Side-chain replacements in a nanobody against a zinc finger CGNR domain-containing protein

The target was a zinc finger CGNR domain-containing protein from Streptosporangiales.

Target sequence: MLFDSHVAILLDTAVSLVNVLTDGGDRGKPYAAPKGDALPGAIRAVLPGGVPVSPEEALYLAGTTLKVRRVFEAMDEGREDDAAAVVNALVISTGARPQLDRAPGEPWQVHFHGADDSLAVGWSAGIASALTLAIGSDLGGRLGVCQARQCDRVYVDASRNGVRQFCSRSCQSRTKAAAFRARHAAR

Starting nanobody, numbered sequentially along the chain: EVQLVESGGGLVRAGGSLRLSCAASLRSIVHAKVLFGWFRQDPGKEREFVAAIFWLQYINSYPDSVKGRFTISKDNARNAVYLQMNNLKPEDTAVYYCAVPQNQPFMYAVWSYWGQGTQVTVSS

Predicted structure:
Amino acid sequence: MLFDSHVAILLDTAVSLVNVLTDGGDRGKPYAAPKGDALPGAIRAVLPGGVPVSPEEALYLAGTTLKVRRVFEAMDEGREDDAAAVVNALVISTGARPQLDRAPGEPWQVHFHGADDSLAVGWSAGIASALTLAIGSDLGGRLGVCQARQCDRVYVDASRNGVRQFCSRSCQSRTKAAAFRARHAAR
Amino acid sequence: EVQLVESGGGLVRAGGSLRLSCAASLRSIVHAKVLFGWFRQDPGKEREFVAAIFWLQYINSYPDSVKGRFTISKDNARNAVYLQMNNLKPEDTAVYYCAVPQNQPFMYAVWSYWGQGTQVTVSS
Repeated sequence: MLFDSHVAILLDTAVSLVNVLTDGGDRGKPYAAPKGDALPGAIRAVLPGGVPVSPEEALYLAGTTLKVRRVFEAMDEGREDDAAAVVNALVISTGARPQLDRAPGEPWQVHFHGADDSLAVGWSAGIASALTLAIGSDLGGRLGVCQARQCDRVYVDASRNGVRQFCSRSCQSRTKAAAFRARHAAR
Repeated sequence: EVQLVESGGGLVRAGGSLRLSCAASLRSIVHAKVLFGWFRQDPGKEREFVAAIFWLQYINSYPDSVKGRFTISKDNARNAVYLQMNNLKPEDTAVYYCAVPQNQPFMYAVWSYWGQGTQVTVSS
């Protein structure tokens, strides 16, 4: 597996948070992220189990999410020093630390803690830890921003050869069709 | 083949404490990055979310009604999930259920597997 299963879940959650909580373009359309009273419900829909999110937790996670988006953008643009600086600051501010744990008869597994086990700090610390592992293991190039017109959704490229360029098959299809039309319009 | 068994319920006076336990029969649920939840239900009402733990990061979640009084935890050595309930109030009287979601996809998890429940009664 390209990423450890814990790291993969944390990165998937990070992608989901960024794509729901940041303004921009989404598969060919303008996207306005939920704000204010809609923010806790939007985060609840992204997090596992549909657990309740307080307004304070929502604001914390939205702040984390903006920083995470900056990491994806920096890595996509080849600005690795900028990405590393943002991730290192997140590690410090969340108190991120690894811990090994196992149940009887199971292999040791890594878990990522924050300064506390609260929903907002815990998810933020886990995501910060996953980003350190992605960048530090020479897999930072797998943190991408969609290359389609009118889309800036982020993705993690889990493909074997690291060739993903789009957040979705929809954006891939849109780009392929537009390129075909452009080549044939010169006739 | 999924079995969830709650225990530790009972009668307690207001201000008291109880510790509920949940055991799961499927080995993969406890260790497969599973989300565990506690819910409670008064007769004739919908089940109410009480607590959840996301095992991968030890993330805990609670509604305001129990925050600061209830603590969910997991003991890997015993393959058990606990709900420590402190400063109990008469309104905490309910049947308490542990639950796990079906395993995929976790972002759209529906709480699919439920225990039989354990009664908690808080007298004034």

All structures and binding changes described here were computed predictions, not measurements.

The first design carried Leu56→Trp in the binder's CDR2, where leucine lay against the target's His6 and made a backbone hydrogen bond to His111. The replacement was predicted to spare affinity for the target, so the starting sequence remained the running best. Tryptophan spread across the target's His6, Ile9, Leu10 and Trp123, and the binder's Lys33 found a salt bridge to the target's Glu106. The backbone bond disappeared, however, and the gains and losses may have cancelled.

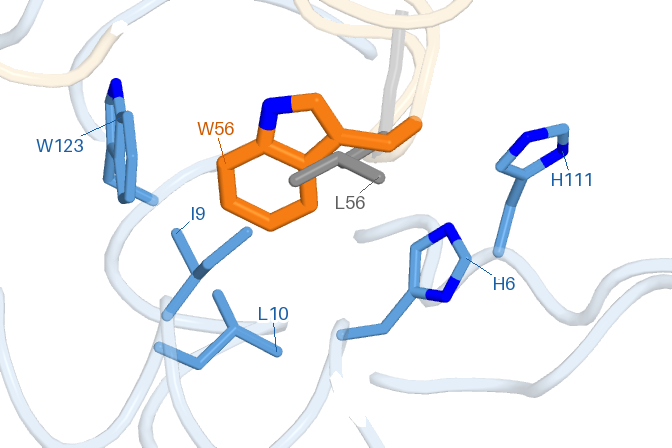
Leu56→Trp, with the old side chain in gray, the new one in orange, and the target's His6, Ile9, Leu10, His111 and Trp123 in blue. Here and below, any dashes link polar atoms that lie close in one sampled model; the text follows the consensus of the predictions, so the two can differ.

Ile59→Ala shortened a CDR2 side chain that rested on the target's Leu119, Gly122 and Trp123. The modelled result was a large improvement in binding, and this design became the running best. Alanine kept only the Gly122 contact, but the binder's Leu56 now reached the target's Leu10 and paired its backbone with Phe112, and the Lys33 salt bridge appeared. A helix offers a close approach at a glycine, so the branched isoleucine had probably been holding the loop away from a better seat.

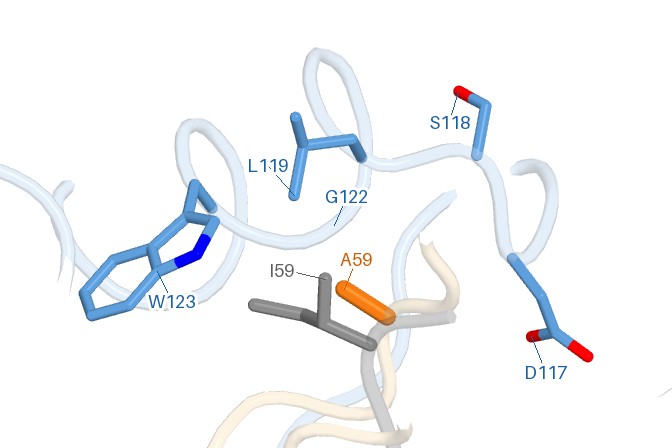
Ile59→Ala beside the target's Leu119, Gly122 and Trp123.

With Ala59 in place, Asn60→Thr altered the neighbouring residue, whose backbone was hydrogen-bonded to the backbones of the target's Asp117 and Leu119. Predicted affinity moved upward, and the design carrying both replacements became the running best. Threonine preserved the pairing and added a side-chain hydrogen bond to the Asp117 backbone. That bond likely helped, as may threonine's preference for an extended main chain.

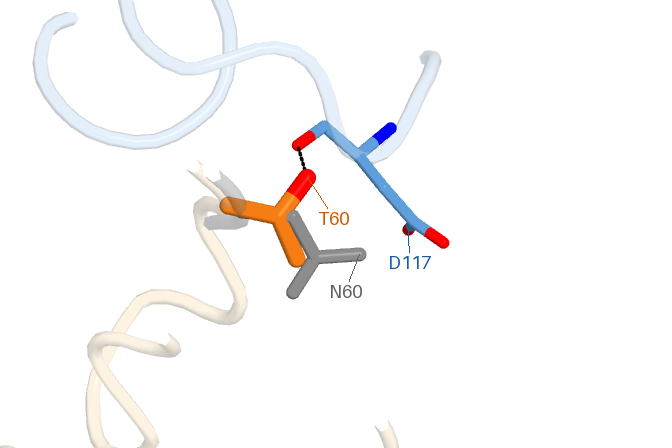
Asn60→Thr next to the target's Asp117.

Trp55→Gly removed a CDR2 ring that lay against the target's Asp101 and His111 and hydrogen-bonded to the histidine. The replacement severely compromised predicted affinity and was dropped. The complex could no longer be modelled with confidence, so no new contacts could be assigned. Presumably the loop lost both an anchor on the target's strands and some of its own stiffness.

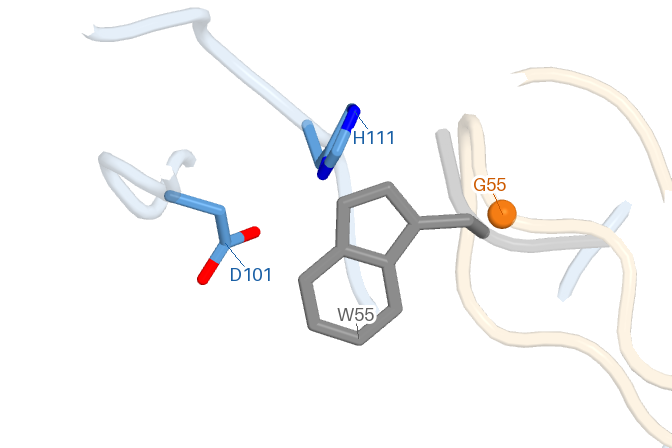
Trp55→Gly with the target's Asp101 and His111.

Phe54→Ala cut back the CDR2 residue nestled among the target's Pro48, Val51, Leu119 and Trp123. The model projected a loss of binding, and phenylalanine stayed. Alanine only grazed Trp123, and although the binder's Ala59 picked up a contact with that tryptophan, the hydrophobic patch was probably left poorly covered.

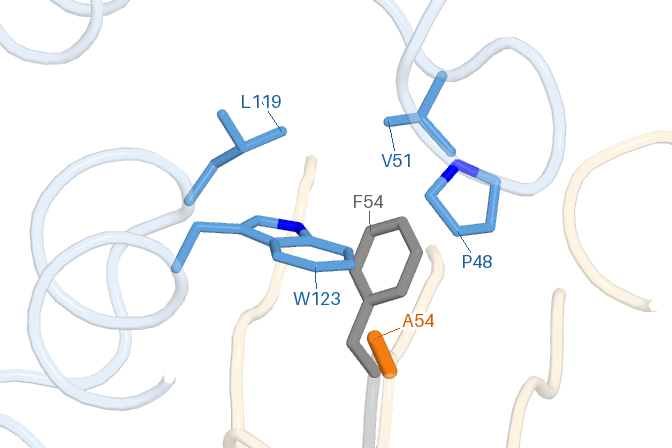
Phe54→Ala among the target's Pro48, Val51, Leu119 and Trp123.

In CDR3, Phe106→Leu changed a residue whose only partner was the target's Pro48. Computed affinity hardly moved, and the running best stood. Leucine leaned on the same proline, suggesting that this contact had no need of an aromatic ring.

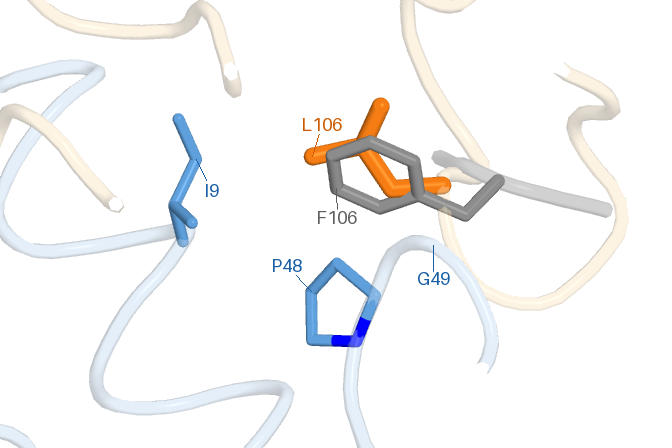
Phe106→Leu near the target's Ile9, Pro48 and Gly49.

Phe54→Met put a long, flexible side chain where the ring had met the target's Pro48, Val51, Leu119 and Trp123. It was predicted to compromise affinity heavily and was not kept. Methionine held on to Trp123 alone, and the binder's Leu56 stopped packing against the target's Phe112, while Trp55 and Tyr58 gained contacts with the target's His111. Hydrophobicity by itself seemed insufficient without the broad, flat face of the ring.

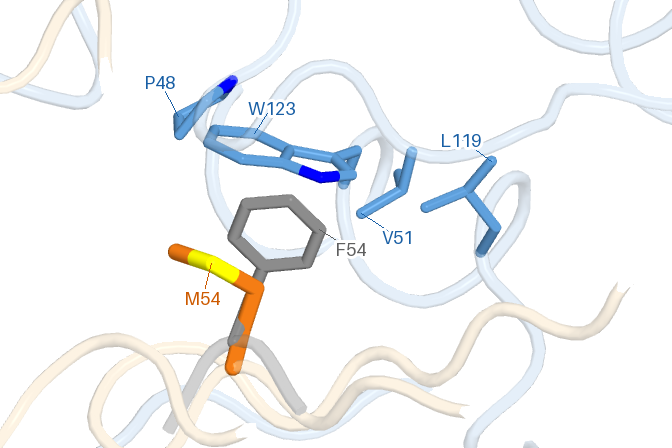
Phe54→Met among the target's Pro48, Val51, Leu119 and Trp123.

Phe106→Asp introduced a negative charge in place of the CDR3 ring beside the target's Pro48. The expected result was essentially no change in binding, leaving the running best as it was. Aspartate had no consistent partner on the target. The position was probably peripheral enough for the charge to remain in water, and the proline contact appeared dispensable.

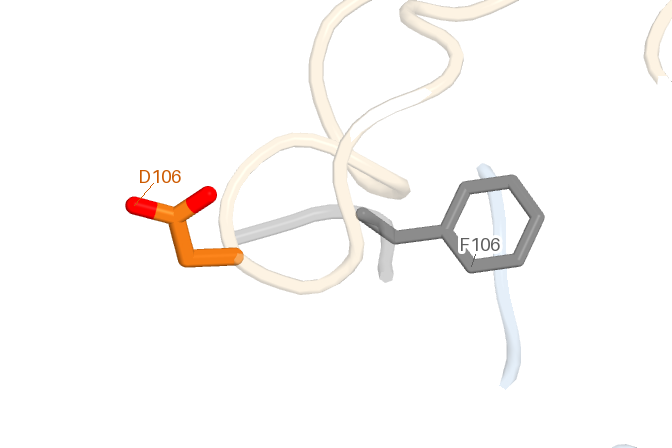
Phe106→Asp, with the old binder superimposed on the new pose and no target residue near enough to draw.

Phe106→Met offered a flexible nonpolar side chain at the same contact with the target's Pro48. Modelled affinity stayed about level, and the replacement was not adopted. Methionine settled on no part of the target, again suggesting that little depended on this residue.

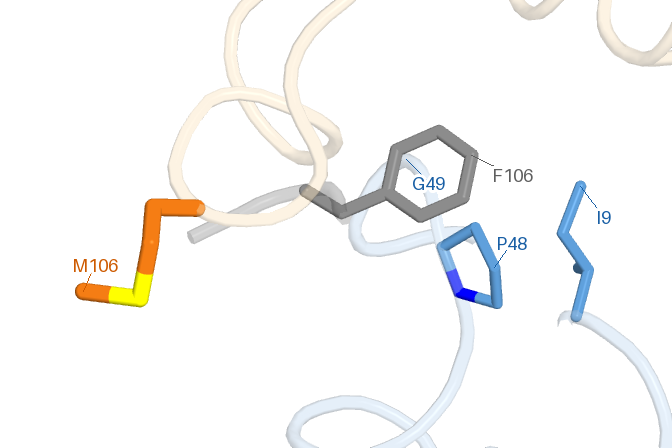
Phe106→Met near the target's Ile9, Pro48 and Gly49.

Tyr58→Gly deleted a CDR2 side chain that lay across the target's His113 and Asp117. This compromised predicted affinity, so tyrosine was retained. Glycine merely brushed those residues, and the binder's Gln57 lost touch with the target's Leu10. A new hydrogen bond from the binder's Asn79 to the target's Glu106 apparently could not offset the missing ring and a likely looser loop.

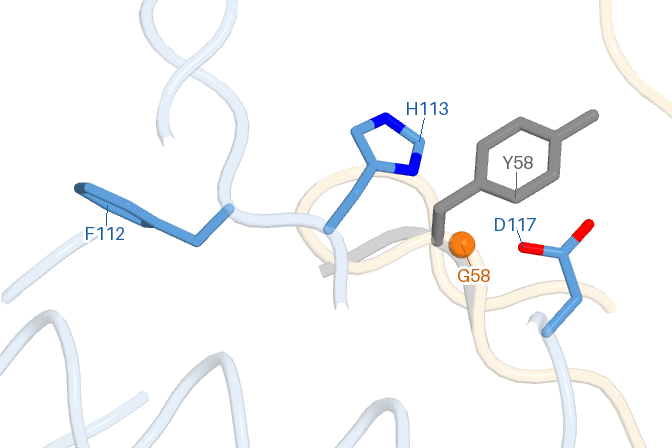
Tyr58→Gly beside the target's Phe112, His113 and Asp117.

Trp55→Tyr placed a smaller ring at the CDR2 position that engaged the target's Asp101 and His111. The model anticipated no real change in binding, and the running best kept its tryptophan. Tyrosine still lay against His111 but made its hydrogen bond to Asp101, and the Lys33 salt bridge was lost. Set beside the glycine design, this suggested that either aromatic side chain with a polar group could serve.

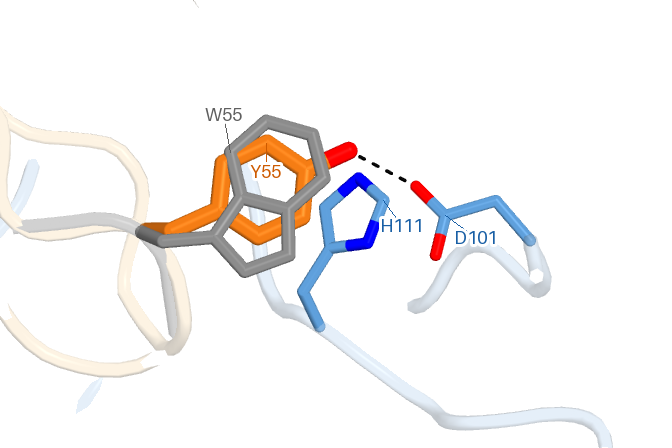
Trp55→Tyr with the target's Asp101 and His111.

Val30→Leu lengthened a CDR1 residue that only just reached the target's His6. Predicted affinity did not shift appreciably, and valine stayed. Leucine made fuller contact with the histidine, but a little more packing at what was probably the rim of the interface seemed to count for little.

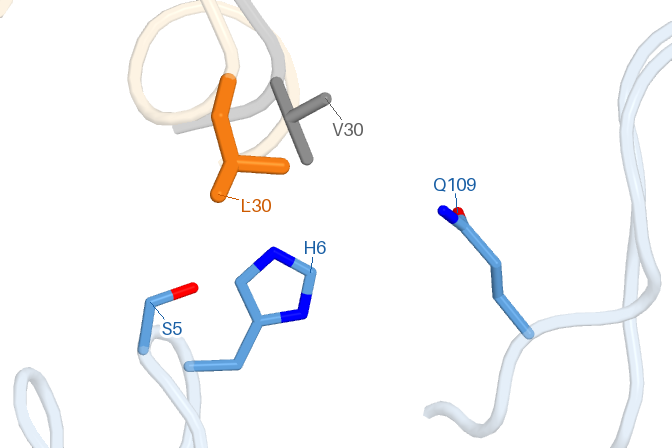
Val30→Leu near the target's Ser5, His6 and Gln109.

Thr60→Gly stripped the side chain from the residue that paired with the backbones of the target's Asp117 and Leu119 and made an extra bond to Asp117. The replacement sharply compromised computed affinity and was discarded. The backbone pairing survived, but the side-chain bond went, along with the Lys33 salt bridge and the packing of the binder's Leu56 on the target's Phe112. Glycine's flexibility may have unsettled the loop well beyond this one residue.

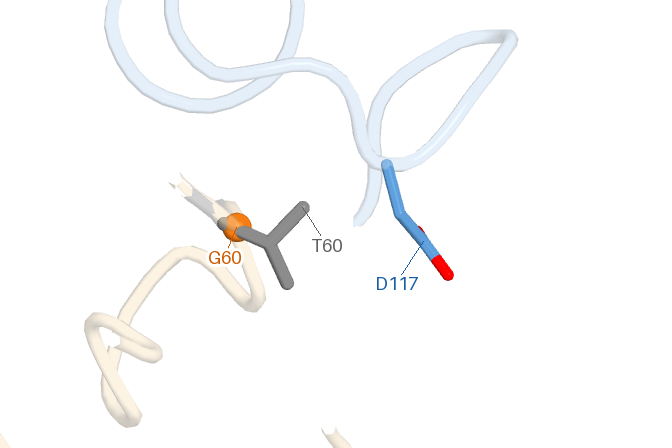
Thr60→Gly next to the target's Asp117.

Phe54→Thr brought a short, branched, polar residue to the patch formed by the target's Pro48, Val51, Leu119 and Trp123. The predicted result was a large loss of binding, and the running best was unchanged. No reliable binding geometry emerged, so any explanation is tentative, but threonine would cover little of the patch and could bury a hydroxyl without a partner.

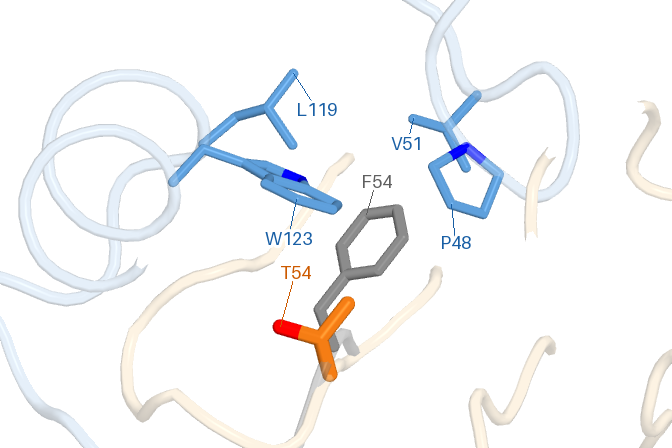
Phe54→Thr, superimposed on the earlier design's pose, with the target's Pro48, Val51, Leu119 and Trp123.

His31→Ser shrank a CDR1 residue that rested against the target's Ile9. Expected affinity stayed much the same, and the replacement was not carried forward. Serine made no lasting contact with the target, implying that the histidine had contributed little.

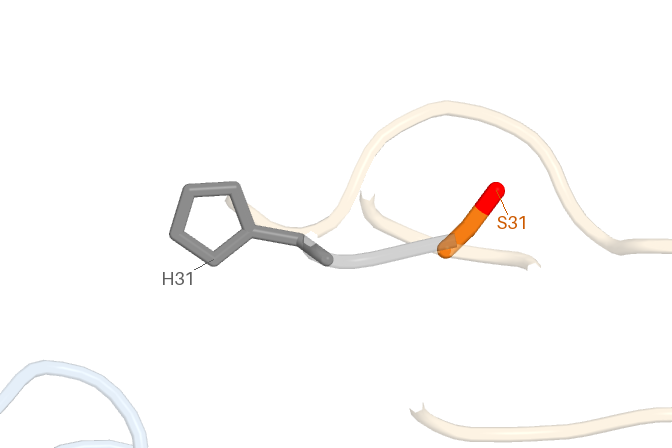
His31→Ser, with the old binder superimposed on the new pose and no target residue near enough to draw.

Phe54→Ile set a branched hydrophobic side chain against the target's Pro48, Val51, Leu119 and Trp123, where the ring had been. It badly compromised modelled affinity, and phenylalanine again remained. Isoleucine touched only Trp123, and the Lys33 salt bridge was lost. Every replacement here appeared unable to span the patch, though the contacts did not explain why alanine fared less badly than the larger ones.

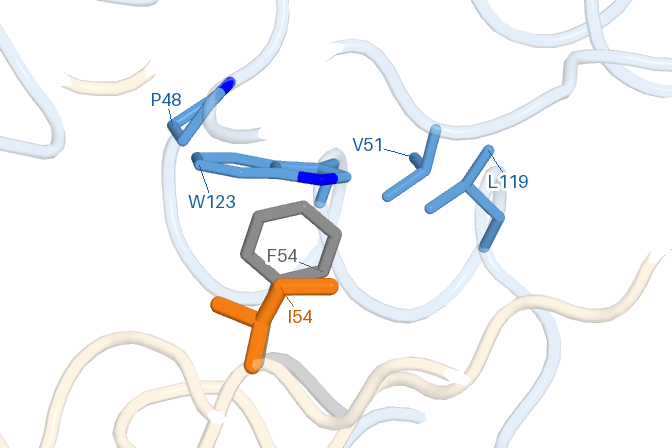
Phe54→Ile among the target's Pro48, Val51, Leu119 and Trp123.

Phe106→Tyr added a hydroxyl to the CDR3 ring that touched the target's Pro48. The computed result was no appreciable change in binding, so the running best held. Tyrosine formed no stable contact, in keeping with a position that seemed indifferent to size, polarity and charge.

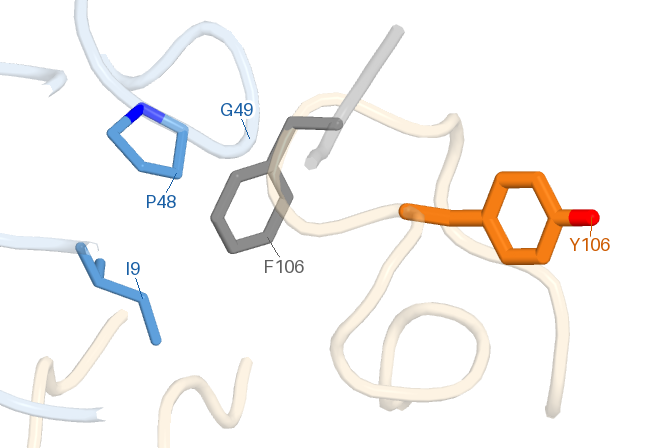
Phe106→Tyr near the target's Ile9, Pro48 and Gly49.

Leu35→Ile shifted the branch point of a CDR1 side chain lying on the target's Pro48. Predicted affinity scarcely moved, and leucine was kept. Isoleucine only skimmed the target's Pro48, Gly49 and Val51. The binder's Val34 reached Pro48, its Trp55 backbone and Lys74 hydrogen-bonded to the target's His111, and the Lys33 salt bridge broke, changes that may have roughly balanced.

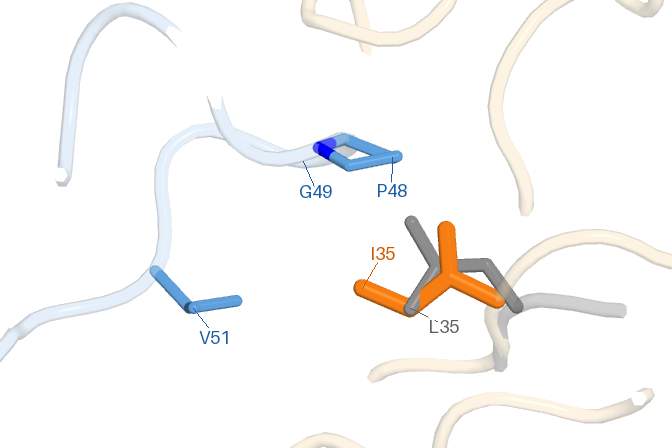
Leu35→Ile beside the target's Pro48, Gly49 and Val51.

The best design overall was Ile59→Ala/Asn60→Thr, which had a confidently modelled interface and was predicted to bind far better than the starting nanobody.

Final sequence: EVQLVESGGGLVRAGGSLRLSCAASLRSIVHAKVLFGWFRQDPGKEREFVAAIFWLQYATSYPDSVKGRFTISKDNARNAVYLQMNNLKPEDTAVYYCAVPQNQPFMYAVWSYWGQGTQVTVSS

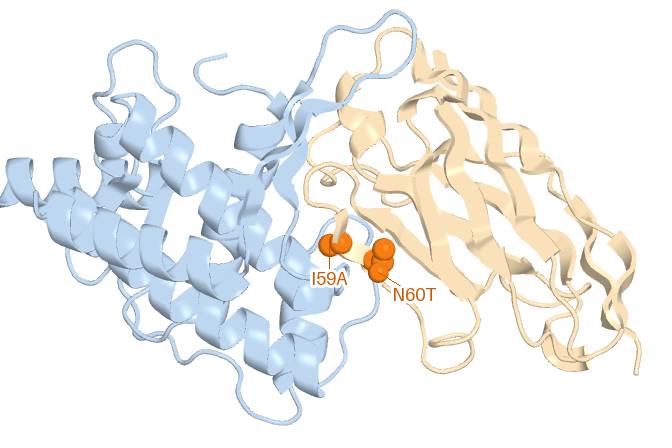
The final complex, with the target in pale blue, the binder in pale orange, and the side chains from Ile59→Ala/Asn60→Thr as orange spheres.

The predictions favored a binder that relied chiefly on CDR2. They called for phenylalanine at binder position 54 to span the target's Pro48, Val51, Leu119 and Trp123, and for tryptophan or tyrosine at 55 against its Asp101 and His111. Position 58 did better with tyrosine than glycine over the target's His113 and Asp117. Position 59 preferred a small alanine facing the target's Gly122, and position 60 a threonine that reinforced the backbone pairing at Asp117 and Leu119.

They disfavored isoleucine's bulk at 59, glycine at 55, 58 or 60, and every non-aromatic residue tried at 54. The replacements tested at binder positions 30, 31, 35, 56 and 106 made little predicted difference, and the salt bridge from the binder's Lys33 to the target's Glu106 could come or go without deciding the outcome. In these models, a closely seated CDR2 with its aromatic anchors intact appeared to matter more than extra contact around the edges.